The target is the archaeal DNA-directed RNA polymerase subunit Rpo5.

Target sequence: MTDQKPKIQIKPSEHVLVPKHEIVGEEERRTILERYGIRPDQLPYILSSDPAAKEIGAQPGDIVKVTRRSQTAGVSIYYRYVVEG

Starting antibody Fv, with heavy (HC) and light (LC) chains each numbered sequentially: VH: QVQLEQSGAEVKKPGSSVKVSCKASGPTSIFQFDSWVRQAPGQGLEWMGRINPYNGITNYAQKFQGRVTFTADKSTATSYMELRSLKSEDTAVYYCARNELIGNGLHIVVWGLGTTVTVSS VL: DIVMTQSPLSLPVIPGEPASISCRSSQSLYLSDFGNLLDWYLQKPGQSPQLLIYLASNRASGVPDRFSGSGSGTDFTLTISRVEAEDVGVYYCLQNYDPKGPTFGGGTKLEIK

Predicted structure:
């Protein structure tokens, strides 16, 4: 006899309250930094060992876009600079 | 839920300067710029410029270049707008406003209540 | 500078009727990866402005769904499907495209007949 009780697994990136993380492409990177006058070292850091960074394969020097959805149809975007760690 | 508290009304003589303060409370980030917008009596909105309070980088509207200075004090979460060589046409309500990054754009989202500056002899 | 032209200057309406406000820019506001960098603000009598619509068509947090934005490039419209008394005030469009800074339209005053 086989038990078929499903296990519920929740990945951090799939949870509704956990922001989406994605690596910023070259054109968006240039535009964000140049248009708003921001150097990469002024961004908040995320370690390359952080679970969210690992999940998307982010490497030191990458910029990660963090998108938070709200129930009021708002969208907030944050950027993190990947550093070794 | 950032909130912006502005300094009180000012009455100034032509040729003088005014310095308006804007204290932010609540969460902040590197992409939350402070804009300054004015509105003369019975007129529309006029963007004066913005400052990034984390790095001090400023962007002034052409009309105000050379007459206005923005500063920020991170220890008090307060931004300042100083307008020099005041003229009667500078009589206006001066708003500070917080820009936020939404959908890859920098948008004005939260507004202070405004500071009335009256320039008269 | 990018010039923003609004029409009409004044818009008297009867509560429950639709309203439509036009905003035209002197150049395209479309930016790849960003969309149409056009925002709408409402300034109610005696109040500070408040954000209604960002990126031409997205409602800001807490804005009723009777407000909608449309258009692209140089031509944009704010539509109120059923005007309520609380909607009175001056509506401003804002171009957010120019790195040198945004510019506001001249405003449209919405009034109850």
């Amino acid at each position: 006899m086989t038990d078929q009780k499903p296990k519920i697994q929740i990945k951090p990136s799939e949870h509704v309250l956990v922001p989406k993380h994605e690596i910023v492409g070259e054109e968006e990177r240039r535009t964000i930094l140049e248009r708003y006058g921001i150097r990469p070292d002024q961004l908040p850091y995320i370690l390359s060992s952080d679970p969210a960074a690992k999940e998307i394969g982010a490497q030191p020097g990458d910029i990660v876009k963090v998108t938070r959805r709200s129930q009021t149809a708002g969208v907030s975007i944050y950027y993190r600079y990947v550093v070794e760690g | 839920q950032v909130q912006l508290e502005q300094s009180g009304a000012e009455v100034k003589k032509p040729g003088s300067s005014v310095k308006v303060s804007c204290k932010a409370s609540g969460p902040t980030s590197i992409f939350q710029f402070d804009s300054w917008v004015r509105q003369a009596p019975g007129q529309g909105l006029e963007w004066m410029g913005r400052i990034n309070p984390y790095n001090g980088i400023t962007n002034y509207a052409q009309k105000f270049q050379g007459r206005v200075t923005f500063t920020a004090d991170k220890s008090t979460a307060t931004s300042y707008m100083e307008l020099r060589s005041l003229k009667s046409e500078d009589t206006a309500v001066y708003y500070c406003a917080r820009n936020e990054l939404i959908g890859n754009g920098l948008h004005i989202v939260v507004w202070g209540l405004g500071t009335t500056v009256t320039v008269s002899s | 500078d990018i010039v923003m032209t609004q029409s009409p200057l004044s818009l008297p309406v009867i509560p429950g009727e639709p309203a439509s406000i036009s905003c035209r820019s002197s150049q395209s506001l479309y930016l790849s990866d960003f969309g149409n960098l056009l925002d709408w603000y409402l300034q109610k009598p005696g109040q500070s402005p408040q954000l209604l619509i960002y990126l031409a068509s997205n409602r800001a947090s807490g804005v009723p769904d009777r407000f909608s934005g449309s258009g692209s490039g140089t031509d944009f419209t704010l539509t109120i499907s059923r005007v309520e008394a609380e909607d009175v005030g001056v509506y401003y469009c804002l171009q957010n495209y120019d790195p040198k800074g945004p510019t506001f339209g001249g405003g449209t005053k919405l009034e109850i007949k």

All structures and substitution effects described here are computational predictions, not measurements.

## Round 1: HC 30, 33, 55 and 104

HC I30→L + F33→S + N55→R + N104→D, spanning all three HC loops, is predicted to diminish binding. Originally, HC I30 and F33 rest against target I38 and Y36, while HC N55 and N104 hydrogen-bond to target Q42 and Y79, respectively. The variant cannot be placed reliably, and no single substitution can be blamed. The starting design remains the running best.

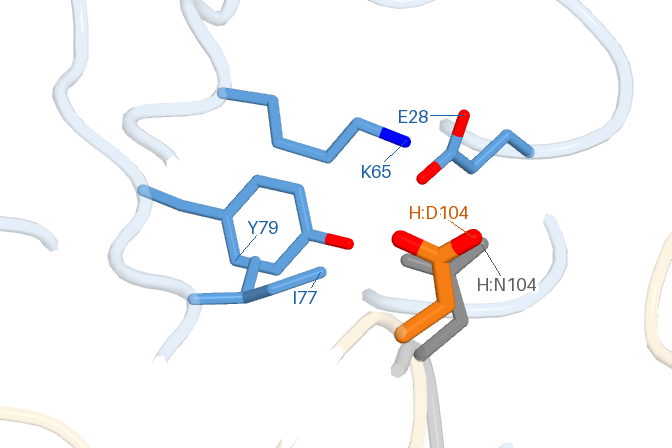
HC N104→D laid onto the earlier pose near target I77 and Y79, with the old side chain gray, the new one orange and target residues blue. Each close-up shows one of several predicted models, with close polar atoms joined by dashes; the description keeps to bonds found in a majority of the models.

## Round 2: CDR-H2 and CDR-L1

The calculation disfavors HC N52→L + HC N55→H + LC S32→H + LC F34→Q. HC N52 and LC S32 only graze the target, but HC N55 hydrogen-bonds to target Q42 and LC F34 lies against target T31. Disturbing either may matter, though the variant's placement is too uncertain to tell.

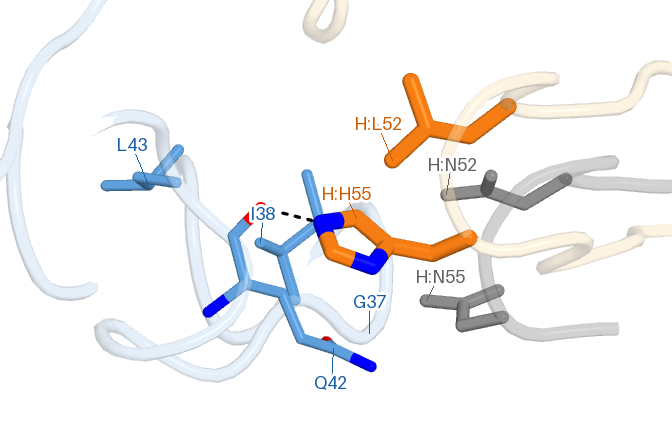
HC N52→L + N55→H near target G37, I38 and Q42.

## Round 3: Aspartate at HC 101

With HC L101→D in CDR-H3, predicted affinity decreases. The leucine packs against target I77 and Y79, whereas the aspartate variant has no dependable binding geometry. A short, charged side chain probably suits this hydrophobic patch poorly.

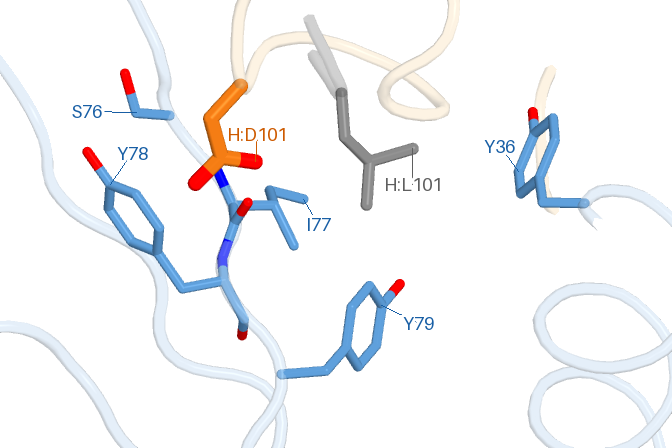
HC L101→D overlaid on the earlier pose, with target Y36, I77 and Y79.

## Round 4: Lysine at HC 101

HC L101→K is predicted to boost binding and becomes the running best. The antibody shifts, and the lysine lies against target Y36. HC F31 loses contact with target I32, I38 and Y79, but HC F33 now meets target G37, whose backbone forms hydrogen bonds with HC N52 and N55. Unlike aspartate, lysine can offer a long hydrocarbon stem while keeping its charge in water, which may explain the contrast.

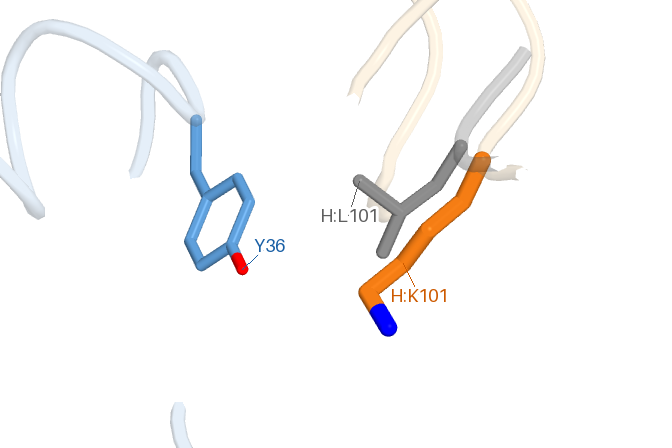
HC L101→K beside target Y36, with the earlier binder laid onto the variant's pose.

## Round 5: HC 55

Predicted affinity decreases sharply with HC N55→L in CDR-H2. The asparagine hydrogen-bonds to target Q42 and the backbone of target G37. Leucine is similar in size, but its side chain can form neither bond, a likely reason that no reliable complex emerges.

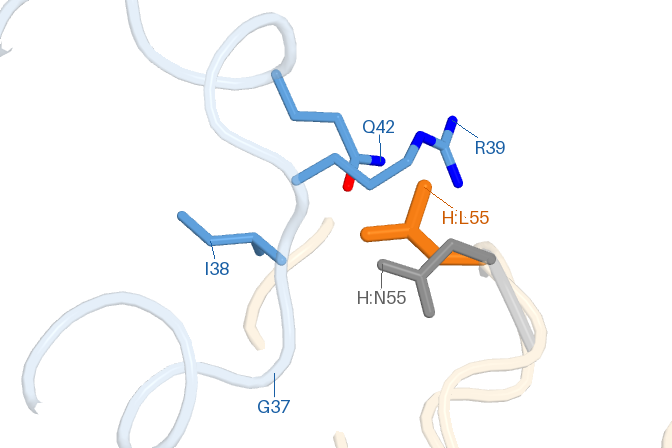
HC N55→L superimposed on the earlier pose, near target G37 and Q42.

## Round 6: HC 33

HC F33→H in CDR-H1 is favored by the calculation and is carried forward. Phenylalanine contacts target Y36 and G37. Histidine keeps a ring against Y36 and adds a hydrogen bond to its backbone, while HC I30 gains contact with target I38. A ring with polar atoms seems well matched to this exposed backbone.

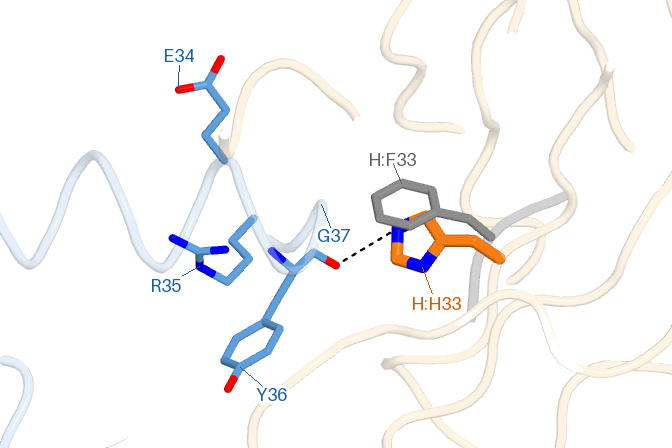
HC F33→H with target R35, Y36 and G37.

## Round 7: HC 31

HC F31→Y in CDR-H1 leaves predicted affinity essentially unchanged. Either ring sits against target Y36, and the added hydroxyl finds no evident partner. The running best keeps phenylalanine.

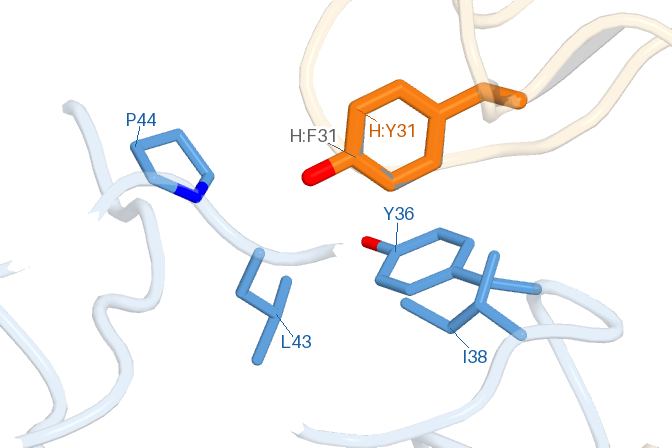
HC F31→Y among target Y36, I38 and L43.

## Round 8: HC 104

The CDR-H3 variant HC N104→D is expected to be a weaker binder. Both residues hydrogen-bond to target Y36 through their own backbone. Aspartate adds packing with target I77 and a hydrogen bond to target Y79. Elsewhere, HC I30 reaches target L43 and LC F34 leaves target R35. These contacts do not readily explain the decline, though partly burying a charge may be costly.

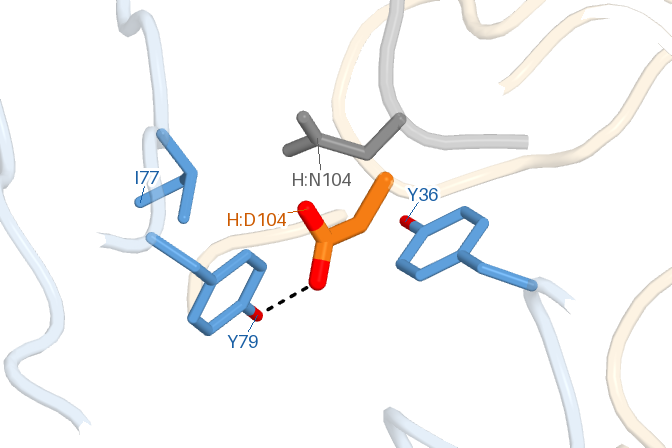
HC N104→D with target Y36, I77 and Y79.

## Round 9: HC 30, 54 and 105, LC 37

Predicted affinity increases with HC I30→V + HC Y54→S + HC G105→D + LC L37→P, and all four enter the running best. In CDR-H3, HC D105 forms a salt bridge with target R35, where glycine has no consistent contact. In CDR-H2, HC S54 hydrogen-bonds to target Q42, which tyrosine only brushes. HC V30 keeps target Q42 but gives up I38, and LC 37 in CDR-L1 stays at the fringe of target R35.

Nearby, HC F31 gains target I38 and L43, and HC H33 moves its packing from target Y36 to G37. LC Y97 loses its bond to target R35, and LC P99 leaves target T31. The new polar pairings plausibly help, but their contributions cannot be separated.

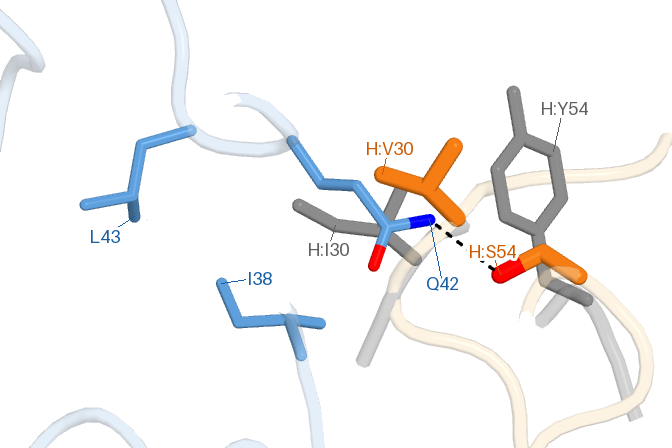
HC I30→V + Y54→S near target I38, Q42 and L43.

## Round 10: LC 37

LC P37→Y is strongly disfavored by the calculation. Neither residue makes much contact with target R35, but the surrounding interface changes. LC D33 gains a salt bridge to target R69 and contact with V75, and LC F34 meets target I77. Meanwhile HC D105 loses its salt bridge to target R35, and HC V30 and F31 leave target Q42 and L43. The bulky ring may displace neighboring loops in a way that proline and leucine do not.

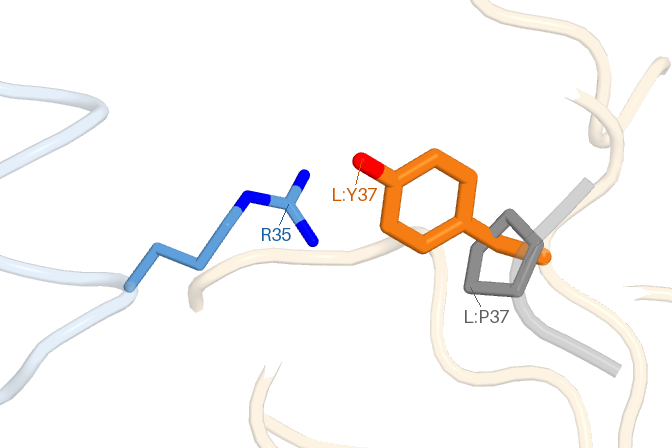
LC P37→Y beside target R35.

## Round 11: LC 97

LC Y97→N in CDR-L3 makes little difference to predicted binding and is not kept. Both residues merely skim target R35, suggesting that this side chain contributes little here.

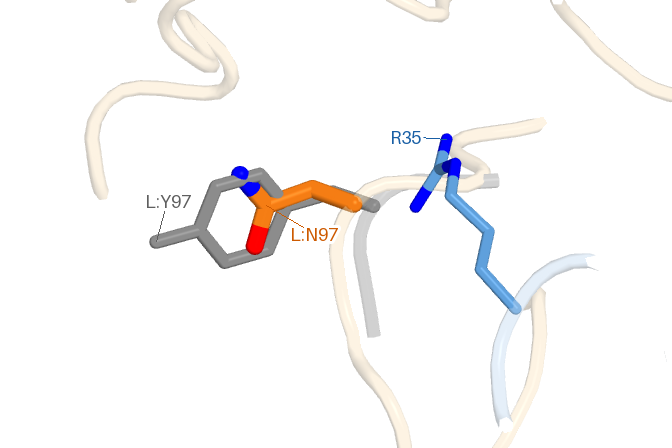
LC Y97→N next to target R35.

## Round 12: HC 104, LC 37, 96 and 98

HC N104→I + LC P37→L + LC N96→S + LC D98→N is expected to give a stronger binder, which becomes the running best. HC I104 retains the backbone hydrogen bond to target Y36 and meets target I77 without aspartate's charge. The restored LC L37 packs against target R35. In CDR-L3, LC S96 preserves a backbone bond to that arginine, while LC 98 has no stable contact before or after.

Target R35 also gains hydrogen bonds with HC R50 and LC Y97 and packing with LC P99, although HC I57 leaves target G37 and LC F34 leaves target I32. Better enclosure of the arginine and added nonpolar contact may explain the gain, which belongs to the whole set.

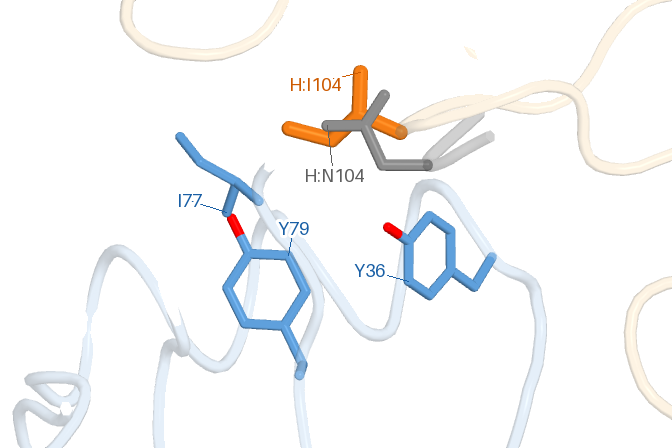
HC N104→I with target Y36, I77 and Y79.

## Round 13: HC 54 and 106, LC 97 and 99

HC S54→Y + HC L106→Q + LC Y97→P + LC P99→T is predicted to diminish binding greatly. HC 54 loses its hydrogen bond to target Q42, and HC 106 in CDR-H3 trades packing against target Y36 for a bond to its backbone. At target R35, LC 97 keeps its backbone bond and LC S96 adds a hydrogen bond, but LC 99 loses contact. LC K100 also loses its packing and salt bridge with target E34, and HC H33 leaves target G37. The new bonds apparently cannot offset these combined losses.

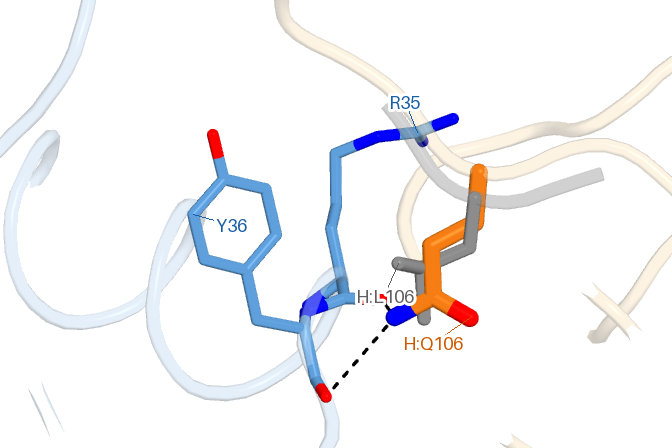
HC L106→Q near target R35 and Y36.

## Round 14: HC 31, 55 and 106, LC 34

A much weaker binder is expected from HC F31→L + HC N55→D + HC L106→E + LC F34→L. In the running best, HC F31 covers target Y36, I38 and L43, HC N55 bonds to target G37 and Q42, HC L106 contacts target Y36, and LC F34 flanks target R35. The variant has no trustworthy placement. Removing aromatic rings and adding carboxylates could both contribute.

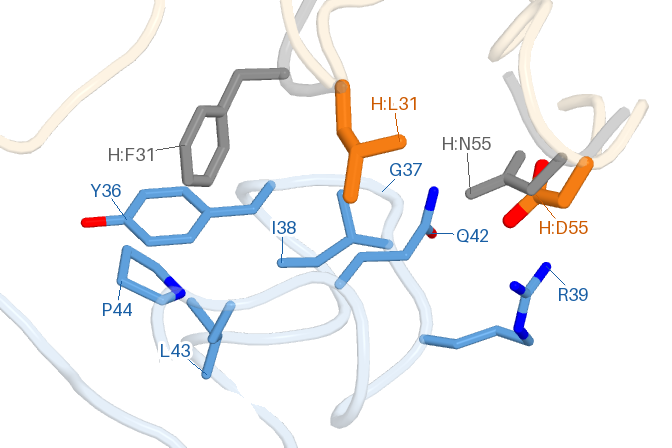
HC F31→L + N55→D laid onto the earlier pose, with target Y36, G37, I38, Q42 and L43.

## Round 15: HC 57

Predicted affinity holds roughly steady with HC I57→F in CDR-H2. Isoleucine contacts target I38 and phenylalanine contacts target G37, apparently an even exchange. Isoleucine stays.

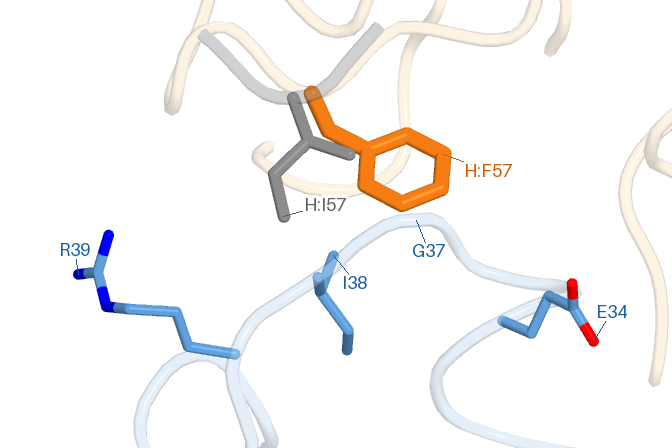
HC I57→F near target G37 and I38.

## The final design

The best design overall comes from round 12 and is predicted to bind far more strongly than the start, in a confidently modelled complex. It carries HC I30→V + F33→H + Y54→S + L101→K + N104→I + G105→D and LC N96→S + D98→N.

Final sequence: VH: QVQLEQSGAEVKKPGSSVKVSCKASGPTSVFQHDSWVRQAPGQGLEWMGRINPSNGITNYAQKFQGRVTFTADKSTATSYMELRSLKSEDTAVYYCARNEKIGIDLHIVVWGLGTTVTVSS VL: DIVMTQSPLSLPVIPGEPASISCRSSQSLYLSDFGNLLDWYLQKPGQSPQLLIYLASNRASGVPDRFSGSGSGTDFTLTISRVEAEDVGVYYCLQSYNPKGPTFGGGTKLEIK

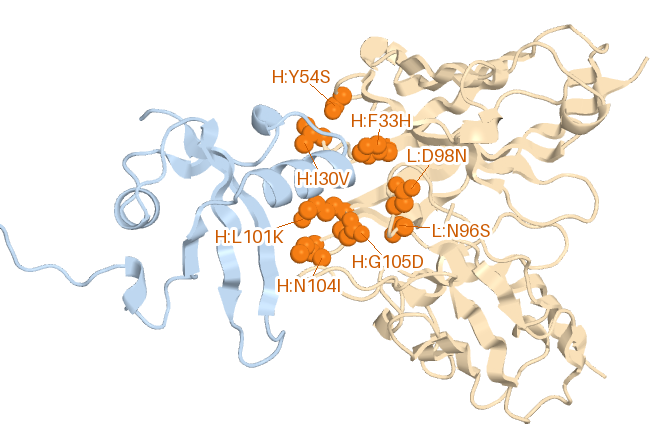
The final complex, with the target pale blue, the binder pale orange and side chains that differ from the start as orange spheres.

## What the target wants

The predictions favor a binder that surrounds target R35 and Y36 at the end of a helix and hydrogen-bonds to the stretch that follows. Around target Y36, they favor an aromatic ring at HC 31, histidine at HC 33 and lysine at HC 101. Asparagine at HC 55 bridges target G37 and Q42. These positions are each tested by single substitutions.

Other preferences rest on combined changes and are less certain: a small polar residue at HC 54 for target Q42, and nonpolar residues at HC 104 and 106 for target I77 and Y36. Target R35 is matched by an acid at HC 105, packing from LC F34, L37 and P99, and backbone bonds from LC 96 and 97, while LC K100 pairs with target E34.

The calculation disfavors aspartate at HC 101 or 104, leucine at HC 55 and tyrosine at LC 37. Extra contacts alone do not ensure higher predicted affinity, particularly when they put charge against a nonpolar surface or come at the expense of existing packing and salt bridges.